Scientist: This site on an acyltransferase from an unclassified Moorena mixes exposed hydrophobic side chains with arginines and polar loops. How can a helical minibinder cover the greasy parts while satisfying the polar ones?

The target is: MRCTRCHIQTHPGSSITIGNGTRIHTRSEVKGDVAIGNSVCCAANVFISSGRHMYDYVPELTINEQDQKYLEDHGKNYSNPIVISDNCWLGINVVVTEGITIGSGCVIGANTVATKNIPPYSVAGGVPAKVLKKRLP

The 88-residue starting binder is: SDKFDYFEIMELEFELEEEADELMEKYFSDKKNEEKAEELYEEFMEEFGEASQKLFEEFIENGDEADKEFIEEFREIFRKFMEKLLSL

Here is the predicted structure of the unmutated complex.
């Protein structure tokens, strides 16, 4: 694994695994509970986070108060694990949100926000991401 | 005309991203105009993002082959960034 000026951060009770041959380029962030497979290429400024703010937990509270209340109620910060399978290509400025799996051999275009699972061997793009075509079966 | 594999052009994009980052590190050793330098870098990243998105759209429509014009665009964006940064 090669990470050039990128930020990799876990939380208590979470883990980050990154497979062999995976490259994560400058200003990219990998946060929380994330499994990245082998031979994955992340371009610059890719954001992968298994967490989010709890803006919808107790709406009458401020965002910070909701996050704190969630922590008090559950004993840990919110996290929904992310899996990025082997041989994926994530373009520049891609965002991967909590709880999704990107299947093997996917190409995720520049500036994409992935919010739902992406099947293996897909070419996906857009905000939110949609499967635009398939690669080899 | 010269055609290039989408993934070969993405490798060039990665190389130029790394070179831009190295230029920023070298520039900050001088500690002049740091705010402006960061603004230039953000413009570079935005332009690279736009160019990479065009390349991706070409990949969607035409498969793995892309015109050498994408290589020229990435290099021109990088050259422009370098010239502006070094002029600070």
């Amino acid at each position: 694994m090669r990470c050039t000026r990128c930020h990799i951060q876990t939380h208590p009770g979470s883990s980050i695994t990154i497979g062999n041959g995976t490259r994560i380029h400058t200003r990219s962030e990998v946060k929380g509970d994330v499994a990245i497979g082998n031979s994955v290429c992340c371009a610059a400024n890719v954001f992968i986070s298994s967490g989010r703010h709890m803006y919808d937990y107790v709406p009458e509270l401020t965002i910070n108060e909701q996050d704190q209340k969630y922590l008090e109620d559950h004993g840990k910060n919110y996290s929904n694990p992310i899996v990025i399978s082997d041989n994926c290509w994530l373009g520049i400025n891609v965002v991967v949100t909590e709880g999704i799996t990107i299947g093997s051999g996917c190409v995720i275009g520049a500036n994409t926000v992935a919010t739902k699972n992406i099947p293996p061997y897909s070419v996906a793009g857009g905000v939110p991401a949609k499967v635009l075509k398939k690669r080899l079966p | 005309s010269d055609k290039f594999d989408y993934f070969e052009i993405m490798e060039l994009e990665f190389e130029l991203e790394e070179e831009a980052d190295e230029l920023m590190e070298k520039y900050f050793s001088d500690k002049k105009n740091e705010e402006k330098a960061e603004e230039l870098y953000e413009e570079f990243m935005e332009e690279f993002g736009e160019a990479s998105q065009k390349l991706f759209e070409e990949f969607i429509e035409n498969g793995d082959e892309a015109d050498k014009e994408f290589i020229e665009e990435f290099r021109e964006i990088f050259r422009k960034f370098m010239e502006k940064l070094l002029s600070l």

Colleague: Its first helix lies across the target's Trp89 and His25, with acidic residues facing nearby arginines. Its second reaches the target strands carrying Val123 and Leu132. All structures and binding effects here are computational calls from a model's assessment of the interface, not measurements.

Scientist: Each round mutates the working design, the best binder so far. Weaker or stronger with E17R and I60V?

Colleague: Weaker, by prediction. Binder Glu17 hydrogen-bonds to the backbone of target Ala44; arginine bonds to target His25 instead, and binder Asp21 loses its bond to target Thr26. Val60 keeps target Leu132 but no longer rests against Val123. Either mutation could be responsible, so the starting binder stays.

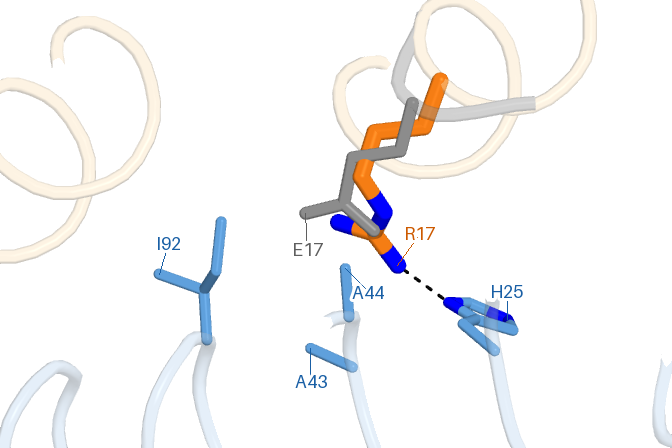
E17R beside target His25, Ala43 and Ala44, with the old side chain gray, the new one orange and target residues blue. In every panel, a dashed line is a polar contact in that particular model; only those that persist from model to model count as bonds in the text.

Scientist: What is your best estimate for M10F with F14E?

Colleague: Binding weakens, by this estimate. Binder Phe14 covers target His25, Cys41, Ala43 and Trp89. Glutamate keeps only His25 from that patch and pairs with target Arg23, which binder Glu11 releases. Phe10 spreads onto Cys41 and Ala43, but apparently cannot make up for a charge in a largely nonpolar spot.

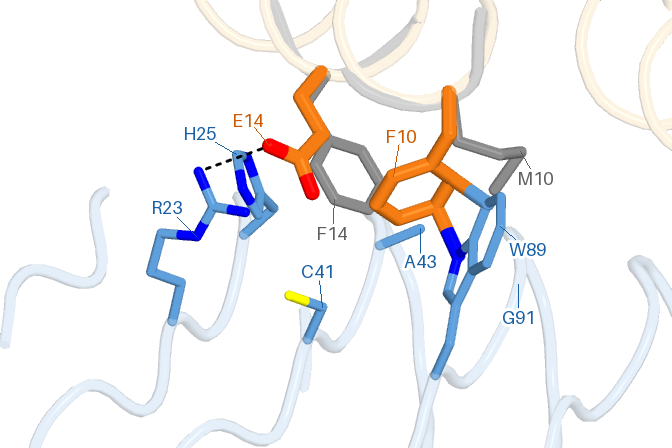
F14E and M10F near target Arg23, His25, Cys41 and Trp89.

Scientist: Is the F7W, Y41F variant worth pursuing?

Colleague: Not for binding; the prediction is about unchanged. Binder position 7 keeps target Val107 and trades Trp89 for Arg135. Phe41 lies against target Arg27 as tyrosine does, suggesting the hydroxyl is dispensable.

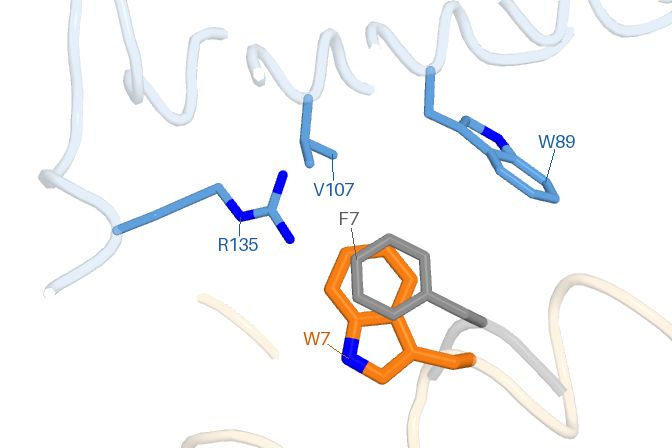
F7W with target Trp89, Val107 and Arg135.

Scientist: Weaker or stronger with F7L and F56Q?

Colleague: Predicted weaker. Leu7 loses the hold that the binder's Phe7 has on target Trp89 and Val107. Binder Phe56 lies over target Gly109, Val123, Ala124, Gly125 and Leu132, where small residues let a flat ring come close. Glutamine instead bonds to the backbone of target Ile108 and Ala110, and the binder shifts. The new hydrogen bonds seem a poor exchange for the rings.

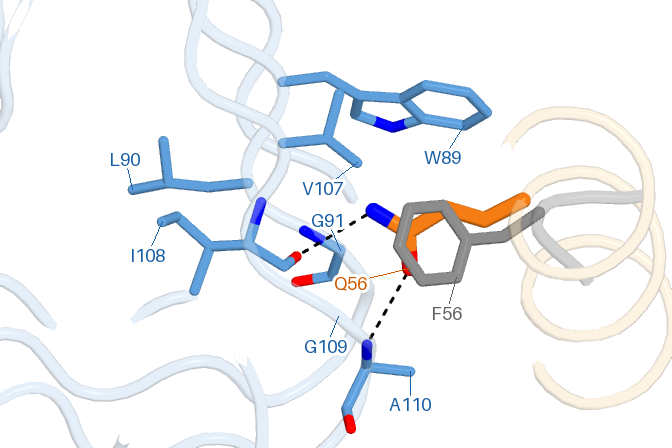
F56Q near target Ile108, Gly109 and Ala110, with the old binder laid onto the new pose.

Scientist: Would you estimate that E13H and D21N strengthen, weaken or preserve binding?

Colleague: They preserve it, by this estimate. The binder's Asn21 gives up aspartate's salt bridge to target Arg5 but keeps the hydrogen bond to Thr26, while His13 settles against target Ile92. The bridge may be expendable, or the new contact may offset its loss.

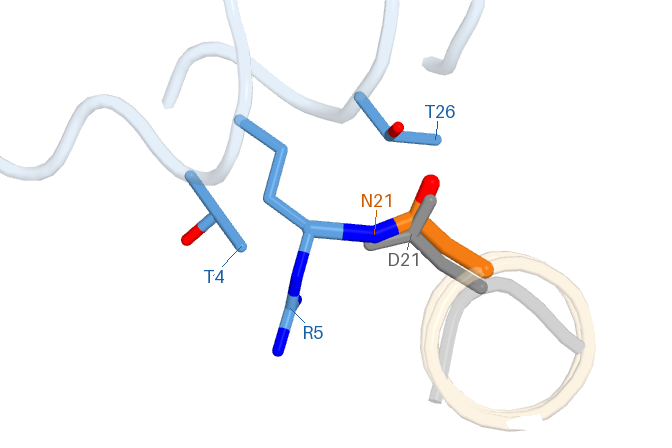
D21N with target Thr4, Arg5 and Thr26.

Scientist: Is E11K with M45F and G49D worth pursuing?

Colleague: No, it is predicted to bind far worse. Lysine removes the binder's Glu11 salt bridge to target Arg23 and only grazes Trp89. Phe45 leaves target Ile92 for Thr26. Asp49 hydrogen-bonds to target Asn93 and Asn111, but brings a charge where glycine needs only its backbone. Charge reversal and crowding are both plausible causes.

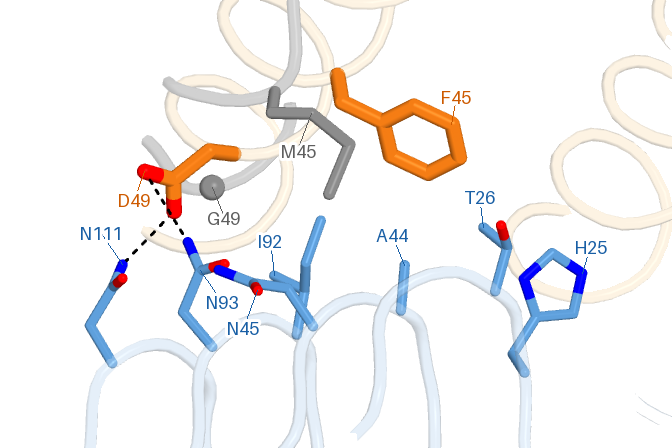
M45F and G49D near target Thr26, Ala44, Asn93 and Asn111.

Scientist: Weaker or stronger with E11D, E17P and E42P?

Colleague: Far weaker in the prediction, which cannot place the binder reliably, so there are no new contacts to read. Proline lacks the backbone NH that a helix needs, and here one enters each helix. That is a likely cause, even though binder Glu42 has no lasting target contact. Asp11 also shortens the reach toward target Arg23.

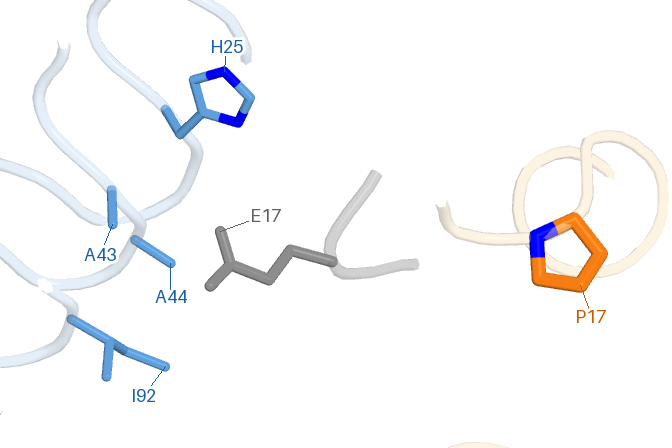
E17P near target His25, Ala44 and Ile92, with the variant laid onto the earlier pose.

Scientist: What is your estimate for Y6L, F7H and M10K?

Colleague: Binding weakens greatly, by this estimate. These binder positions cover target Trp89 and Val107. Leu6 moves from Val107 to Trp89, His7 holds neither, and Lys10 still touches Trp89 but brings a charge. I infer that this patch prefers a more hydrophobic cover.

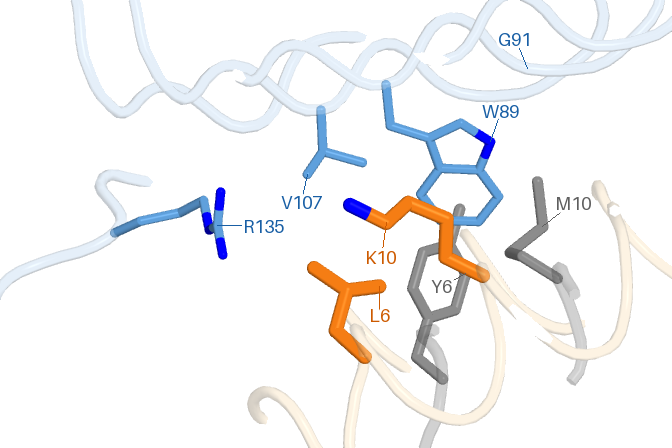
M10K and Y6L near target Trp89 and Val107.

Scientist: Is the E18D, E25F variant worth pursuing?

Colleague: Yes, it is predicted to bind better and becomes the working design. Binder Glu18 forms a salt bridge to target Arg2; the shorter aspartate instead nestles against target Thr4 and His25, hydrogen-bonding to the histidine. Phe25 lies against target Arg5, as glutamate does. The closer polar fit is an appealing explanation, though the mutations come together.

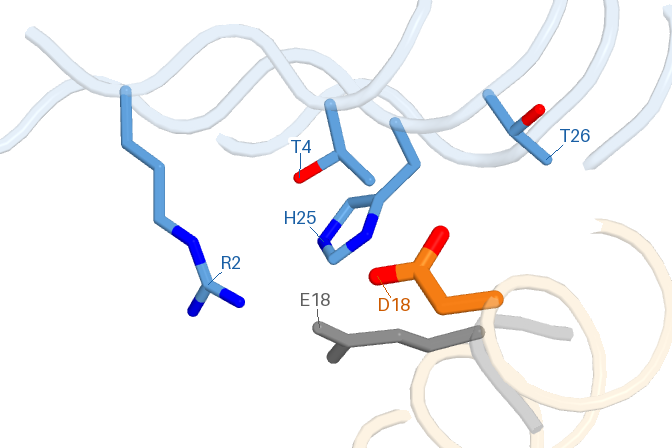
E18D with target Arg2, Thr4, His25 and Thr26.

Scientist: Weaker or stronger with E11I, E17M and F59Y?

Colleague: Weaker, as modelled. Binder Ile11 and Met17 keep their nonpolar contacts but lose, respectively, the salt bridge to target Arg23 and the backbone bond to target Ala44. Tyr59 retains target Val123 but lets go of Val107 and Lys133. The losses are spread too widely to blame one mutation.

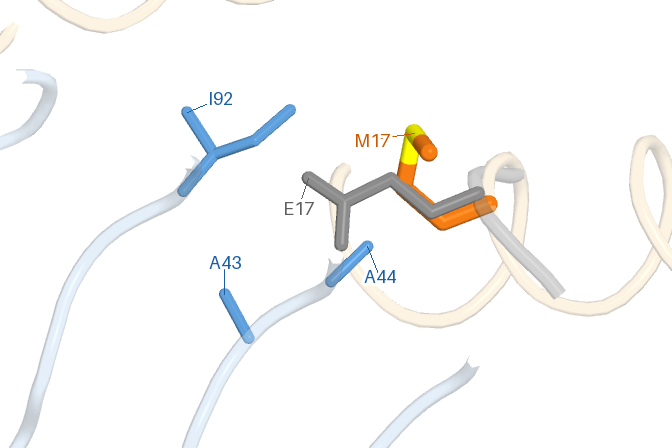
E17M with target Ala43, Ala44 and Ile92.

Scientist: Your best estimate for E13D, E38Y and F56S?

Colleague: A large predicted weakening, with no dependable binding arrangement. Serine is too small to replace binder Phe56 over the target's Val123 and Leu132, and Tyr38 cannot reproduce glutamate's salt bridge to target Arg27. Binder Glu13 only skims target Ile92 to begin with. I suspect the missing ring, as in the F56Q round, but neither round isolates it.

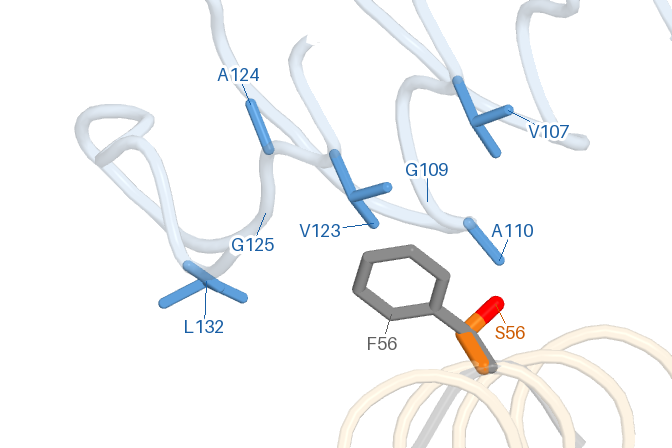
F56S near target Gly109, Val123 and Leu132, with the variant laid onto the earlier pose.

Scientist: Is E22I with F28Y and G49M worth pursuing?

Colleague: Not for binding; it is expected to be about the same. Binder Met49 keeps the backbone bond to target Asn111 and adds contact with Asn45, Ile92 and Asn93, so there is room for a side chain. Ile22 loses a salt bridge to target Arg5, and Tyr28 just brushes Arg5 and Arg27. Gains and losses may cancel.

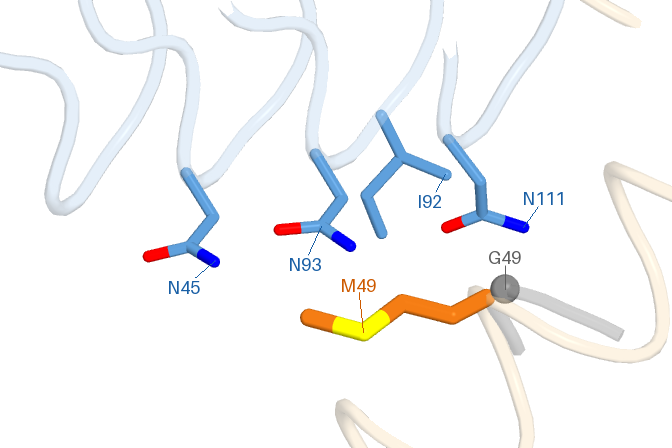
G49M among target Asn45, Ile92, Asn93 and Asn111.

Scientist: Weaker or stronger with M45L and I60V?

Colleague: Predicted stronger, and both are carried forward. Binder Leu45 keeps target Asn45 while leaving Ala44 and Ile92. Val60 rests on target Leu132 and makes a backbone bond to Lys133, and binder Phe56 gains target Val107. The trimmed side chains may let the helix seat better, though the contacts don't settle it. I60V also appears in the weaker E17R variant, so its effect depends on context or is outweighed by its partner's.

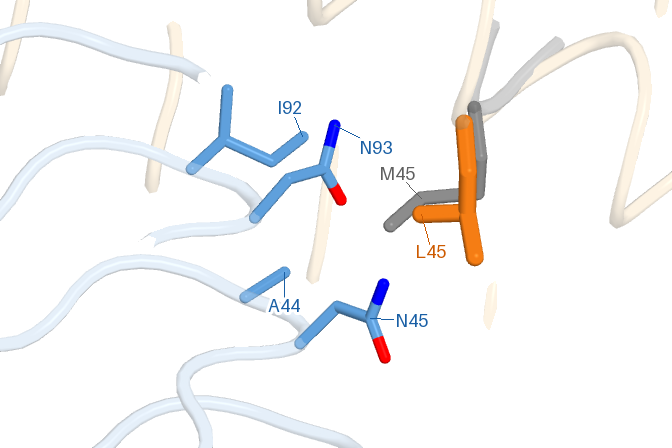
M45L near target Ala44, Asn45, Ile92 and Asn93.

Scientist: What do you estimate for F14M, F25Q and E57Y?

Colleague: They strengthen binding, by this estimate, and join the working design. Binder Met14 covers the same target His25, Cys41, Ala43 and Trp89 as phenylalanine, so a ring seems unnecessary there. Tyr57 reaches target Leu132, where glutamate makes no lasting contact. Gln25 leaves target Arg5, while binder Asp18 gains a backbone hydrogen bond with it. Extra hydrophobic coverage may help, but the credit cannot be divided.

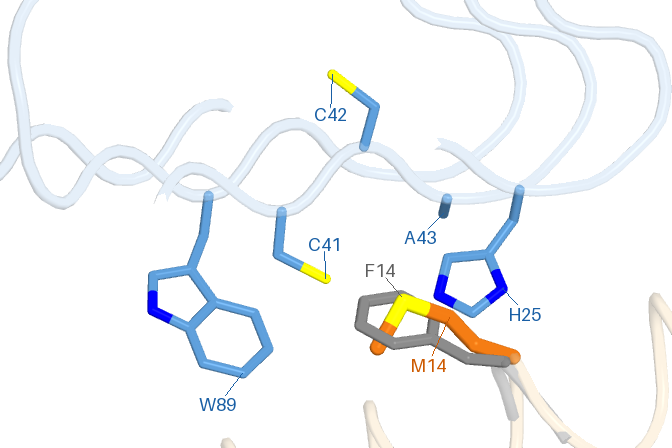
F14M with target His25, Cys41, Ala43 and Trp89.

Scientist: Is the E22D, F28K, F48M variant worth pursuing?

Colleague: Not for binding, which is predicted to stay level. Binder Asp22 gains a salt bridge to target Arg5, position 28 stays clear of the target, and position 48 still only grazes target Ile92. Binder Phe59 loses target Val107. The bridge brings no net gain, perhaps because water competes for exposed charges.

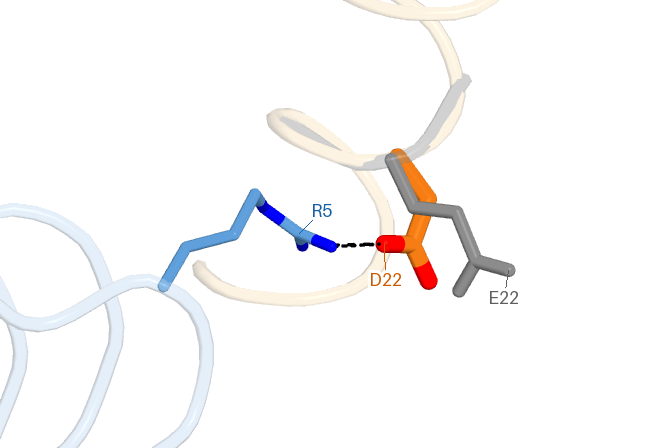
E22D beside target Arg5.

Scientist: Weaker or stronger with M24Y and Y41M?

Colleague: Neither, by prediction. Binder Met41 lies along target Arg27 as tyrosine does, and position 24 only brushes that arginine before and after. Together with Y41F, this suggests that various bulky, uncharged side chains serve at 41.

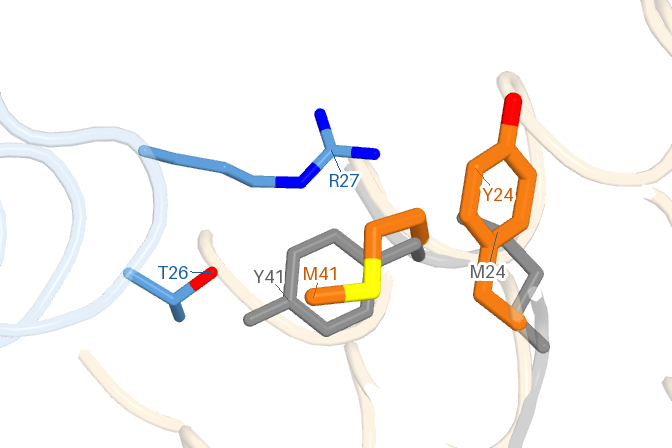
Y41M and M24Y near target Thr26 and Arg27.

Scientist: And your estimate for E17S with E47D?

Colleague: Binding is preserved, by this estimate. The binder's Ser17 gives up the backbone bond to target Ala44, while its Glu13 and Phe48 close in on target Ile92. Position 47 stays off the interface. So the Ala44 bond seems dispensable, and its loss alone is unlikely to explain the weaker Arg17 and Met17 variants.

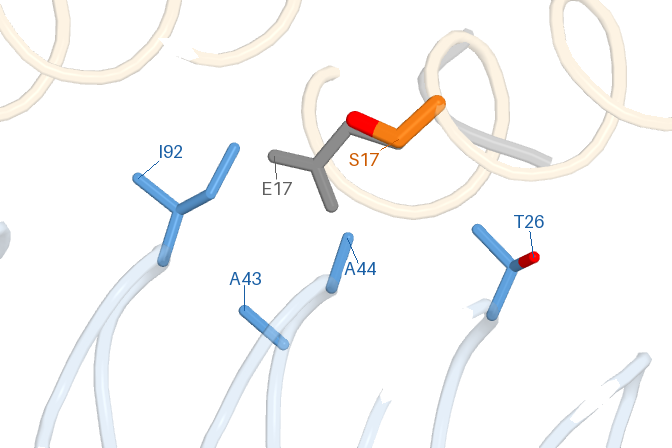
E17S near target Thr26, Ala44 and Ile92.

Scientist: Is E15Q with F28K worth pursuing?

Colleague: Not for binding; the prediction is much the same. Neither binder position holds the target before or after, which fits the lack of effect.

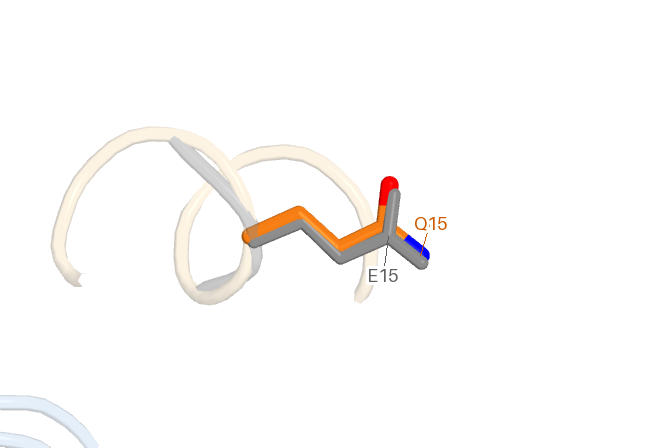
E15Q, with no target residue close enough to be drawn.

Scientist: Which design comes out best overall?

Colleague: The working design, carrying F14M, E18D, E25Q, M45L, E57Y and I60V. It is predicted to bind far better than the start, with a confidently modelled interface.

Its sequence is: SDKFDYFEIMELEMELEDEADELMQKYFSDKKNEEKAEELYEEFLEEFGEASQKLFYEFVENGDEADKEFIEEFREIFRKFMEKLLSL

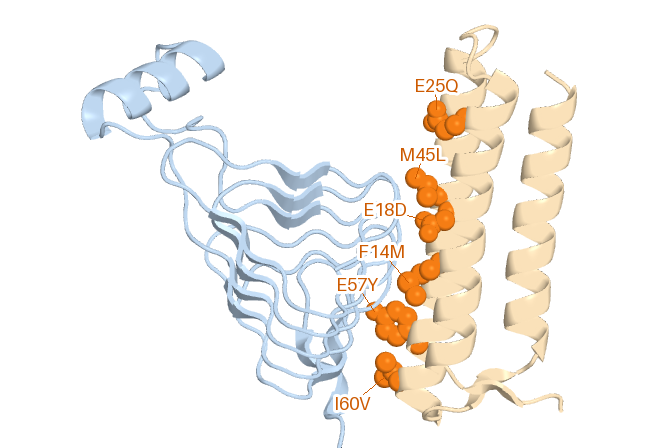
The final complex, with the target pale blue, the binder pale orange and side chains that differ from the start as orange spheres.

Scientist: So what does this target want from a binder?

Colleague: The predictions favor hydrophobic cover on two patches, though every lesson comes from combined mutations. Around target Trp89 and Val107, that means binder Tyr6, a large aromatic at 7, Met10, and a nonpolar side chain such as methionine at 14. Over target Val123 and Leu132, it means binder Phe56 and Phe59, joined by Tyr57 and Val60.

Among polar contacts, they favor binder Glu11 facing target Arg23, Asp18 at target His25, and aspartate or asparagine at 21 for target Thr26. The best design also keeps binder Glu38 paired with target Arg27, leucine at 45 and a backbone bond from 49 to target Asn111. Binder position 41 accepts several bulky side chains, and 17 accepts glutamate or serine.

They argue against prolines within the helices, charged or small polar residues on the hydrophobic patches, and replacing the binder's Glu11. Extra salt bridges at the rim offer little predicted benefit.